Student: The target is the Ada metal-binding domain-containing protein from Pseudomonas: MNIQTALLPPHAEMVRAMLERDTAYEGVFFTAVKTTGIFCRPSCTARKPKPENVEFFAHADDCLSAGYRACLRCKPLDAAAIAPDWVQR

The starting antibody Fv, numbered sequentially along each chain, is: VH: QVQLVESGGNVVQPGRSLRLSCTASGFTVESSNMHWVRQAPDKGLEWVAIIRYNSGPQFYADSVKGRFTISRDNSKDTLYLQMNSLRAEDTAVYYCAKVDYGLRSNGGLDVWGQGTTVTVSS VL: DIQMTQSPSTLSASVGDRVTITCRASQSISSYLAWYQQKPGKAPKLLIYKASNLQSGVPSRFSGSGSGTEFTLTISGLQPDDFATYYCQQYYWRRTFGQGTKVEIK

Predicted complex (target, then binder):
């Protein structure tokens, strides 16, 4: 076990969360798809990969360091949407 | 002490094959993201390939894809680059390097070897 | 691939000068940019990661800034040891390098 895996939920839990698009896991882990070289949020609406083709990371920066590219659909590097102050009052 | 040492550079004819080695000390290859980077004479740096710290996928620059294979032997803490169908434009100093990797990776190539020279000429 | 363009290609400066090197990406790379220093006959040395974070052991006269497509490396109070070639590198996708900026003594 390396330092990365020590920060992650159990593997089976992450597989379930990925397959169910469980938004409770936003920011908890990122799903890197070995076959495409793309990493996603757990909630990504794209077609779900087979679990054997996935690895998980605690931080998006680690996905990039491992050579994965951010998904253009779910944009896992973007912060949550924040309305401009002048709109929100 | 963390160190990387490349070997296997040579002068070869186009179309031939060559295998480079990179031996690590002070850390394990298995626990690191390992890269090859090359620098042609009088040119800048070009990233070549990455192999992940686990059984994750390898990724390649388009210029070498299909011709080069990155691999490792964890029992020897050694990284390899198998270079097939060599071309004149593959002439370069080849460096192995690693990403500093901890709880939150910085993404930079923080340890480099000294380089090994490959010359492809007819 | 993401193209990285540095300017200037060559810069003449004196000890004590403040120098600035710029790097432009062909598309947004967020903050996933590193800076390296290379001296002749030697491997590159990491200076800055994630645009603005100083690598351990690098003098504080080096600093980086920028995000998106425009980035700068600044050397405040240039020292004799700083005459070298500097490269930016994006690691948002496929790790491409800029063409380099040579800093020469004036």
């Amino acid at each position: 076990m390396n330092i990365q895996t020590a920060l992650l939920p159990p593997h089976a839990e992450m597989v379930r969360a990925m397959l169910e698009r469980d938004t409770a896991y936003e920011g908890v882990f990122f799903t890197a798809v070995k076959t495409t070289g793309i990493f996603c949020r757990p909630s990504c609406t794209a077609r779900k990969p087979k679990p054997e083709n996935v690895e998980f990371f605690a931080h998006a920066d680690d996905c990039l360091s491992a050579g994965y590219r951010a998904c253009l659909r779910c944009k896992p590097l973007d912060a949550a949407a924040i309305a401009p102050d002048w709109v929100q009052r | 002490q963390v160190q990387l040492v490349e070997s296997g550079g040579n002068v070869v004819q186009p179309g031939r094959s060559l295998r480079l080695s990179c031996t690590a000390s002070g850390f394990t290859v298995e626990s690191s993201n390992m890269h090859w980077v090359r620098q042609a004479p009088d040119k800048g740096l070009e990233w070549v390939a990455i192999i992940r710290y686990n059984s994750g996928p390898q990724f390649y620059a388009d210029s070498v894809k299909g011709r080069f294979t990155i691999s490792r032997d964890n029992s020897k803490d050694t990284l390899y680059l198998q270079m097939n169908s060599l071309r004149a434009e593959d002439t370069a100093v080849y460096y192995c390097a690693k990403v500093d990797y901890g709880l939150r990776s910085n993404g930079g190539l923080d340890v480099w070897g000294q380089g090994t020279t490959v010359t492809v000429s007819s | 691939d993401i193209q990285m363009t540095q300017s200037p290609s060559t810069l003449s400066a004196s000890v004590g000068d403040r120098v600035t090197i710029t790097c432009r990406a062909s598309q947004s790379i967020s903050s996933y940019l590193a800076w390296y220093q290379q001296k002749p006959g030697k491997a590159p040395k990491l200076l800055i990661y994630k645009a603005s974070n100083l690598q351990s052991g690098v003098p504080s006269r080096f600093s980086g800034s920028g995000s998106g497509t425009e980035f700068t490396l600044t050397i405040s109070g240039l020292q004799p040891d700083d005459f070298a070639t500097y490269y930016c590198q994006q690691y948002y996708w496929r790790r491409t390098f800029g063409q380099g900026t040579k800093v020469e003594i004036k």

Tutor: All structures and binding outcomes here are predictions from modeled complexes, not measurements.

Student: The first design changes H:Asn54 to Gly, H:Gly107 to Leu and L:Trp93 to Ser. The old residues respectively graze target Glu55, graze Ser65 and pack on Arg69. What is the net effect?

Tutor: A predicted gain, so this becomes the template. H:Leu107, in CDR-H3, packs on Asp61, Leu64 and Ser65, while H:Gly54 makes no steady contact and L:Ser93 only brushes Arg69. The pose shifts too, so no single substitution can take the credit yet.

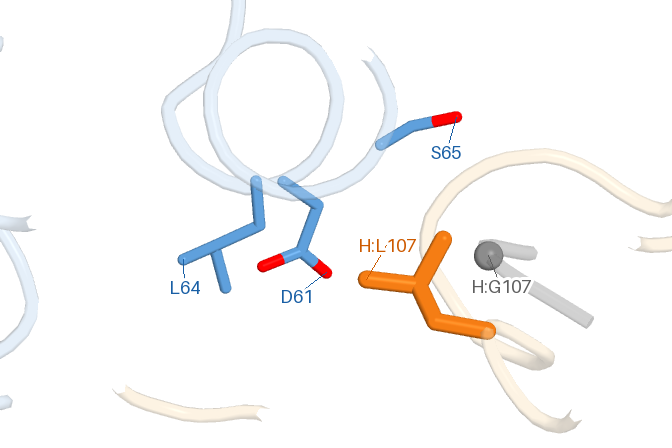
H:Gly107 to Leu beside target Asp61, Leu64 and Ser65, with the old side chain gray, the new one orange and target residues blue. The close-ups each come from a single predicted structure, whose polar contacts are dashed; some don't hold up in repeat predictions, and the text doesn't count them.

Student: L:Ser93, in CDR-L3, only brushes Arg69. Compared with the template, does L:Ser93 to Phe improve binding?

Tutor: No, predicted binding declines sharply, with no reliable pose. The shifted interface may lack room for a ring here.

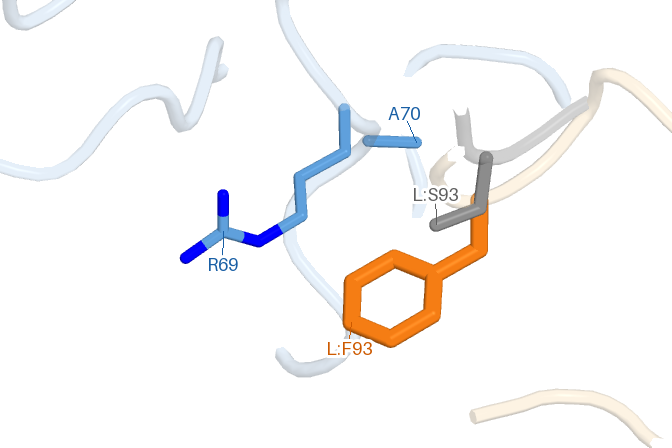
L:Ser93 to Phe near target Arg69 and Ala70.

Student: H:Leu107 lies against Asp61, Leu64 and Ser65. Good or bad for binding: H:Leu107 to Gly?

Tutor: Bad, in the prediction. Glycine hardly reaches Ser65, and H:Arg104 loses its salt bridge to Asp62. This reversal isolates the leucine, which probably helps by covering the target helix with a nonpolar side chain.

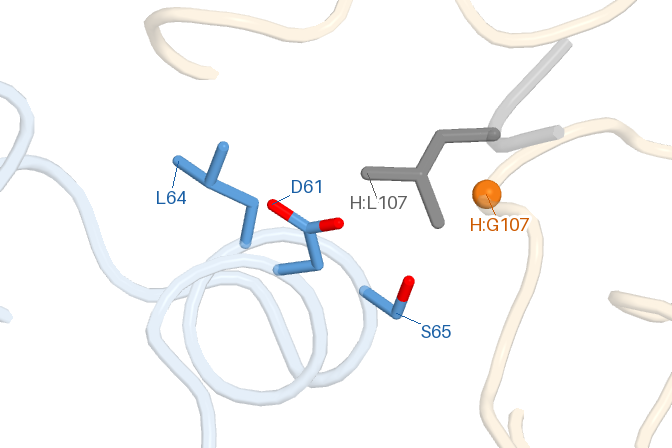
H:Leu107 to Gly beside target Asp61, Leu64 and Ser65.

Student: H:Gly102, in CDR-H3, has no steady target contact. Is the binder improved by H:Gly102 to Arg?

Tutor: It appears so in the model, and this becomes the template. The arginine makes no steady contact either, so contacts don't explain the gain.

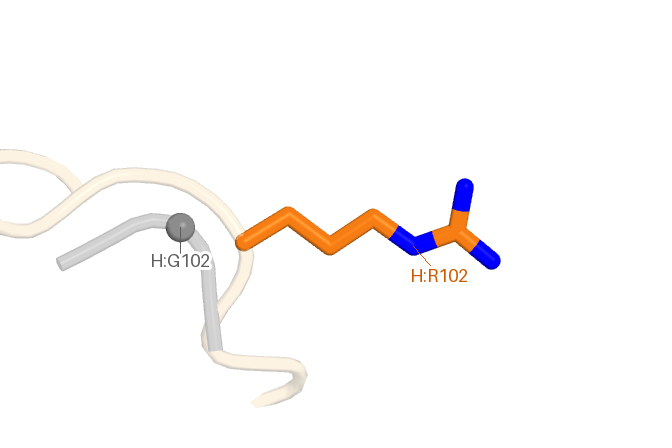
H:Gly102 to Arg, with no target residue close enough to draw.

Student: H:Ser105 grazes Asp61, L:Tyr92 packs on Leu77 and hydrogen-bonds to Asp78, and L:Arg94 sits near Arg69. Rate H:Ser105 to Glu, L:Tyr92 to Met and L:Arg94 to Tyr together: helps, hurts or neutral?

Tutor: Hurts badly, by prediction, and no dependable pose emerges. Glutamate might repel Asp61, and methionine lacks tyrosine's hydroxyl, but the effects can't be separated.

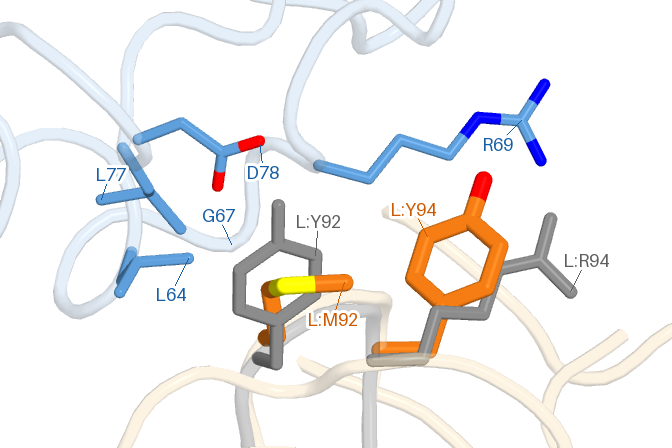
L:Tyr92 to Met and L:Arg94 to Tyr near target Leu64, Arg69, Leu77 and Asp78.

Student: H:Leu107 now rests on Leu64 and Ser65. Could H:Leu107 to Phe boost binding?

Tutor: No, it likely reduces binding greatly, and the model finds no convincing pose. A rigid ring may suit this spot less well than leucine's smaller, branched shape.

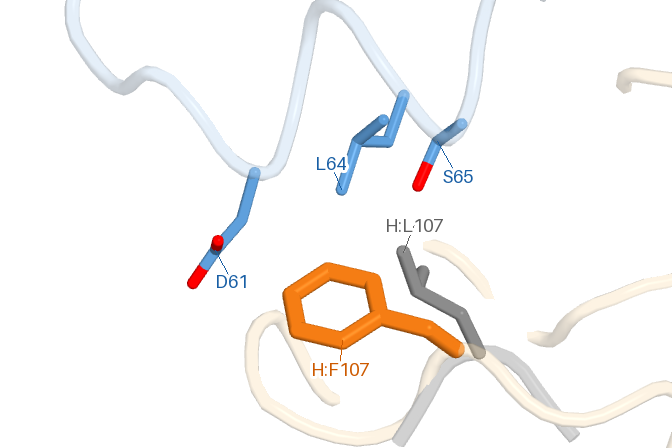
H:Leu107 to Phe beside target Asp61, Leu64 and Ser65.

Student: L:Arg94 lies close to target Arg69. What is the net effect of L:Arg94 to Gly?

Tutor: A net predicted gain, giving a new template. Glycine only skims Arg69, but L:Tyr92 gains a backbone-to-backbone hydrogen bond with Ala70, and L:Ile2 and L:Gln27 reach Leu72. Although H:Pro57 loses its packing, removing the repulsion between positive charges probably lets the light chain settle closer.

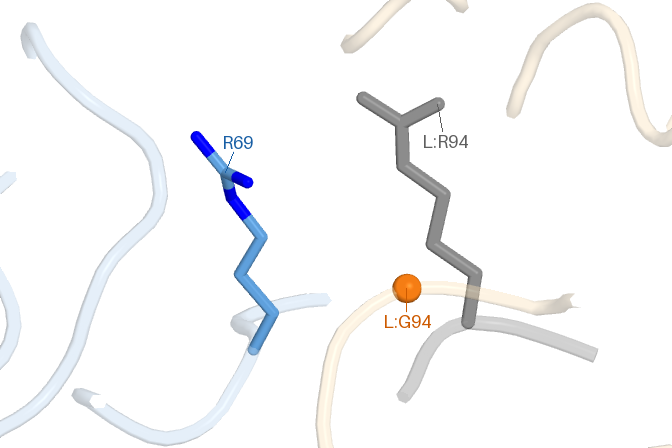
L:Arg94 to Gly near target Arg69.

Student: H:Pro57 grazes Tyr68, L:Ser93 hydrogen-bonds to the Ala70 backbone and packs on Leu72, and L:Gly94 skims Arg69. Do H:Pro57 to Gly, L:Ser93 to Thr and L:Gly94 to Leu improve on the template?

Tutor: No, computed binding falls steeply, without a trustworthy pose. Added bulk could crowd CDR-L3, or glycine could loosen CDR-H2, but the cause is unresolved.

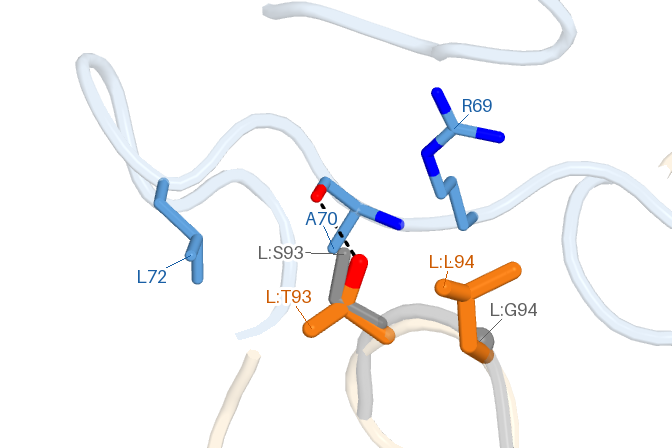
L:Ser93 to Thr and L:Gly94 to Leu near target Arg69, Ala70 and Leu72.

Student: H:Arg104 forms a salt bridge with Asp62, and L:Gly94 skims Arg69. L:Tyr92 hydrogen-bonds to Ala70 and Asp78 and also packs on Leu72, Lys75 and Leu77. Good or bad: H:Arg104 to Tyr, L:Tyr92 to Lys and L:Gly94 to Phe?

Tutor: Very bad, the prediction says, with no credible pose. The design gives up a charge pair and a well-connected ring while adding bulk near Arg69, and any of these could matter.

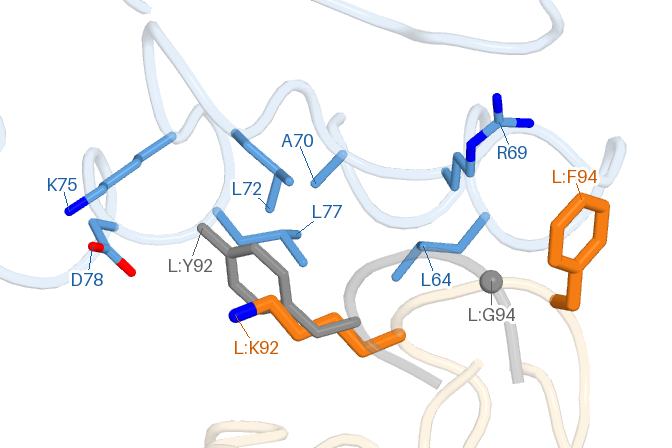
L:Tyr92 to Lys and L:Gly94 to Phe near target Arg69, Ala70, Leu72, Leu77 and Asp78.

Student: In CDR-H2, H:Arg52 pairs with Glu55 and packs on Ala66, while H:Tyr53 grazes Ser65 and Ala66. L:Gly94 still skims Arg69. Is the binder improved by H:Arg52 to Met, H:Tyr53 to Ala and L:Gly94 to Gln?

Tutor: It appears not; predicted binding worsens greatly. Methionine packs on Gly67 and Tyr68, which H:Phe59 no longer does. Alanine makes no steady contact, and glutamine only brushes Arg69. The lost salt bridge is a plausible cause, though it isn't tested alone.

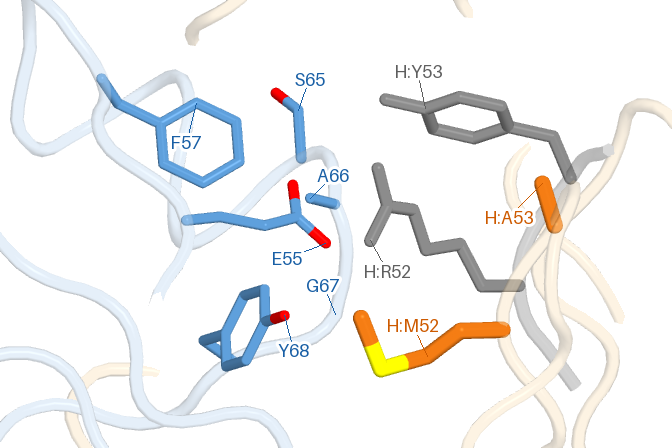
H:Arg52 to Met and H:Tyr53 to Ala near target Glu55, Ser65, Ala66, Gly67 and Tyr68.

Student: H:Phe59 lies against Gly37, Gly67 and Tyr68. Rate H:Phe59 to Tyr.

Tutor: Neutral in the prediction, so the template stays. Tyrosine hydrogen-bonds to the Lys34 backbone and packs on Thr36 and Gly37, but leaves Gly67 and Tyr68. The trade seems roughly even.

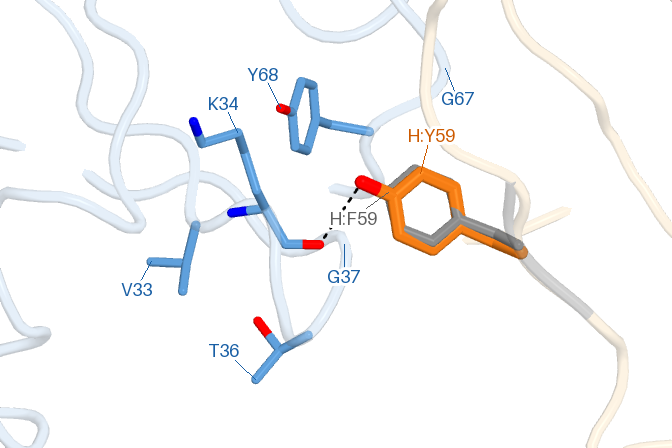
H:Phe59 to Tyr among target Lys34, Thr36, Gly37, Gly67 and Tyr68.

Student: H:Tyr53 makes only glancing contact with Ser65 and Ala66. Could H:Tyr53 to Leu boost binding?

Tutor: No, predicted binding stays about level, and the template is unchanged. Leucine has no steady contact, and gains elsewhere on the heavy chain accompany losses on the light. The ring probably contributes little.

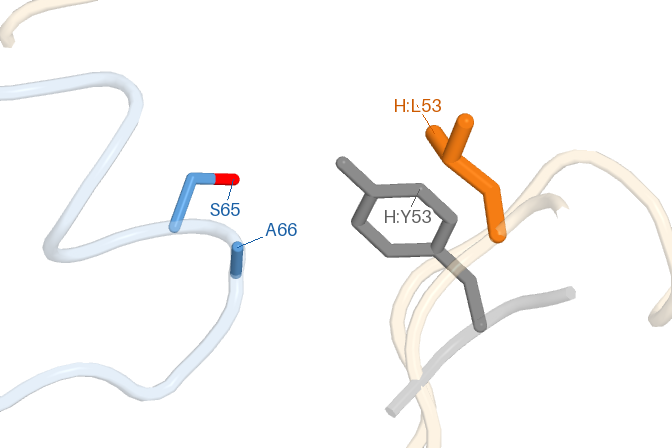
H:Tyr53 to Leu near target Ser65 and Ala66.

Student: H:Arg104 pairs with Asp62, and H:Leu107 rests on Leu64 and Ser65. L:Tyr32, in CDR-L1, hydrogen-bonds to Asp61 and packs on it, Leu64 and Leu77. What is the net effect of H:Arg104 to Gln, H:Leu107 to Phe and L:Tyr32 to Gln?

Tutor: A large predicted loss. H:Gln104 has no steady contact, and L:Gln32 keeps only Leu77. H:Phe107 does pack on Asp61, Leu64 and Ser65 here, but it already fares poorly alone, so the lost polar bonds may not be the whole reason.

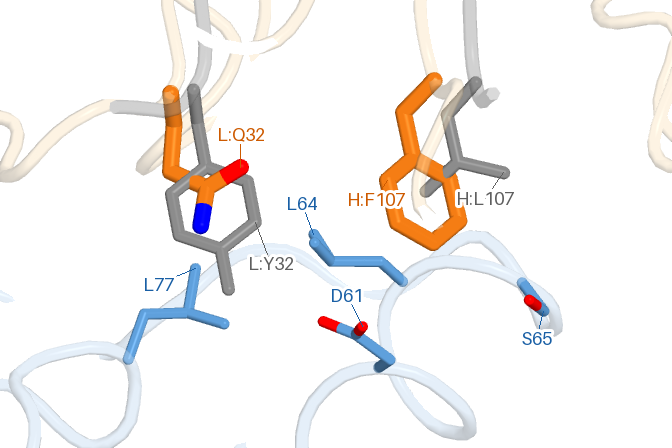
H:Leu107 to Phe and L:Tyr32 to Gln near target Asp61, Leu64, Ser65 and Leu77.

Student: The template's L:Tyr32 touches Asp61, Leu64 and Leu77. Does L:Tyr32 to Ile alone improve binding?

Tutor: No, modeled binding declines. Isoleucine scarcely reaches the two leucines and cannot hydrogen-bond to Asp61. L:Lys50 gains a salt bridge with Asp61, but H:Arg104 loses its own with Asp62. The site seems to want tyrosine's reach and hydroxyl as well as a nonpolar surface.

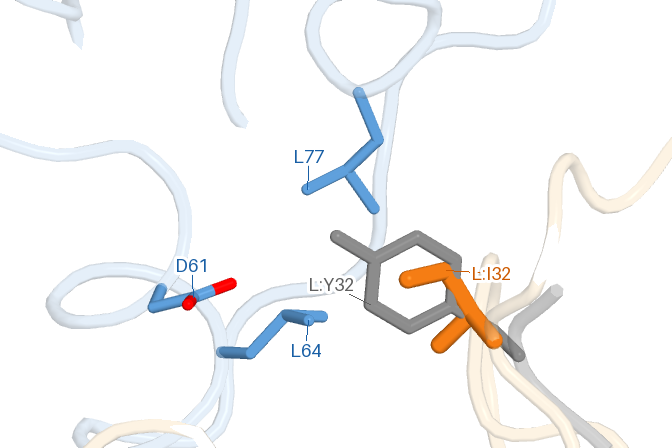
L:Tyr32 to Ile near target Asp61, Leu64 and Leu77.

Student: H:Pro57 grazes Tyr68, while H:Ser55 and L:Asn53 have no steady contacts. Good or bad: H:Ser55 to Asp, H:Pro57 to Leu and L:Asn53 to Thr?

Tutor: Good, by prediction, and this becomes the template. H:Leu57 packs on Lys34 and Tyr68, while the other two still make no steady contact. Leucine's longer reach may explain the gain, but no design isolates it.

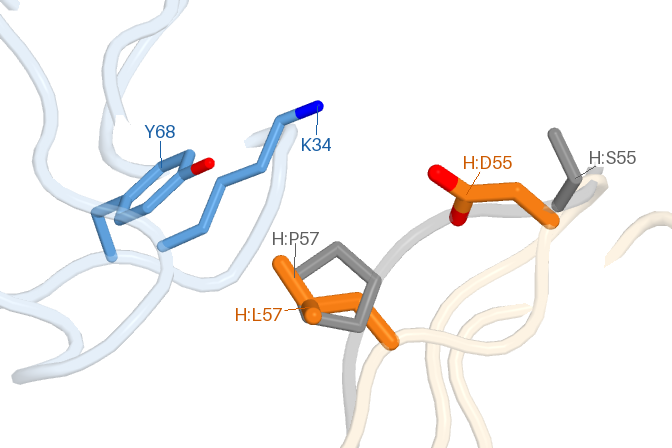
H:Pro57 to Leu and H:Ser55 to Asp near target Lys34 and Tyr68.

Student: H:Arg52 pairs with Glu55 and hydrogen-bonds to the Ala66 backbone. H:Tyr101 packs on Ser65 and bonds to it through its own backbone, and L:Ser93 touches Ala70 and Leu72. Is the binder improved by H:Arg52 to Tyr, H:Tyr101 to Gln and L:Ser93 to Gln?

Tutor: It appears not; predicted binding is far worse, with no reliable pose. Losing the Glu55 charge pair or enlarging L:Ser93 could each contribute, as could removing the H:Tyr101 ring.

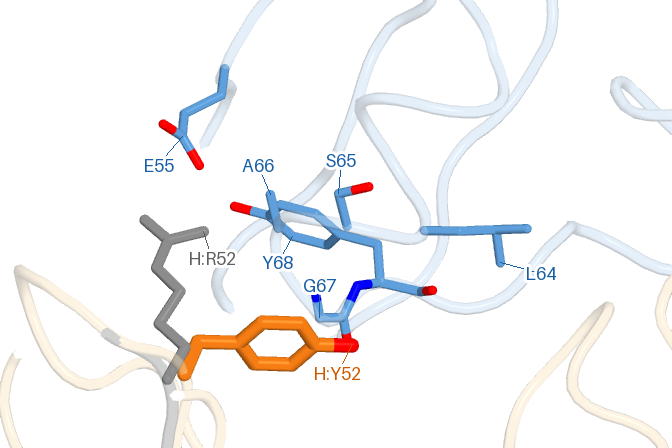
H:Arg52 to Tyr, laid onto the template's pose, near target Glu55, Ser65, Ala66, Gly67 and Tyr68.

Student: Which design is best overall?

Tutor: The last template, which is predicted to bind far better than the start, with a confidently modeled interface. It carries H:Gly54, H:Asp55, H:Leu57, H:Arg102, H:Leu107, L:Thr53, L:Ser93 and L:Gly94.

Its sequence is: VH: QVQLVESGGNVVQPGRSLRLSCTASGFTVESSNMHWVRQAPDKGLEWVAIIRYGDGLQFYADSVKGRFTISRDNSKDTLYLQMNSLRAEDTAVYYCAKVDYRLRSNLGLDVWGQGTTVTVSS VL: DIQMTQSPSTLSASVGDRVTITCRASQSISSYLAWYQQKPGKAPKLLIYKASTLQSGVPSRFSGSGSGTEFTLTISGLQPDDFATYYCQQYYSGRTFGQGTKVEIK

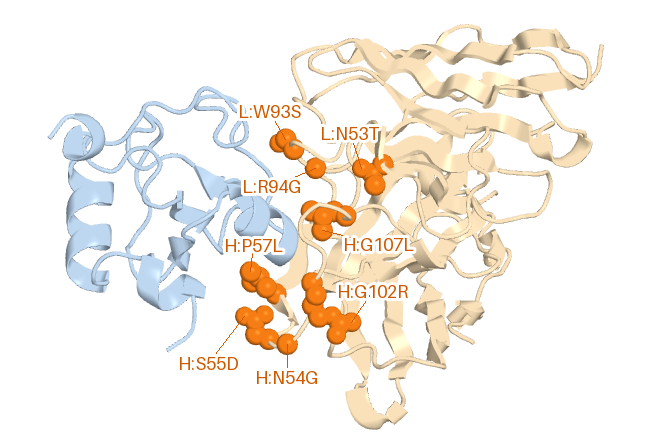
The final complex, with the target pale blue, the binder pale orange and side chains that differ from the start as orange spheres.

Student: What does this target want from a binder?

Tutor: Along the target helix from Asp61 to Ala66, the predictions favor leucine at H:107 over glycine or phenylalanine, and tyrosine at L:32 to bond with Asp61 and cover Leu64 and Leu77. H:Asn33 and H:Tyr101 add hydrogen bonds at Ser65. They also favor keeping H:Arg52 opposite Glu55 and H:Arg104 opposite Asp62, though those arginines are only ever replaced alongside other residues.

At the target loop from Arg69 to Asp78, the favored arrangement is L:Tyr92, for packing and hydrogen bonds, followed by small L:Ser93 and L:Gly94. Near Lys34, Gly37 and Tyr68, the best design uses nonpolar H:Leu57 and an aromatic ring at H:59, where phenylalanine and tyrosine do about equally well. Arginine is favored over glycine at H:102, for reasons the contacts don't reveal.

The predictions argue against a positive charge at L:94 beside Arg69, phenylalanine at L:93 or H:107, and giving up the side chains that bond to the target's acidic residues.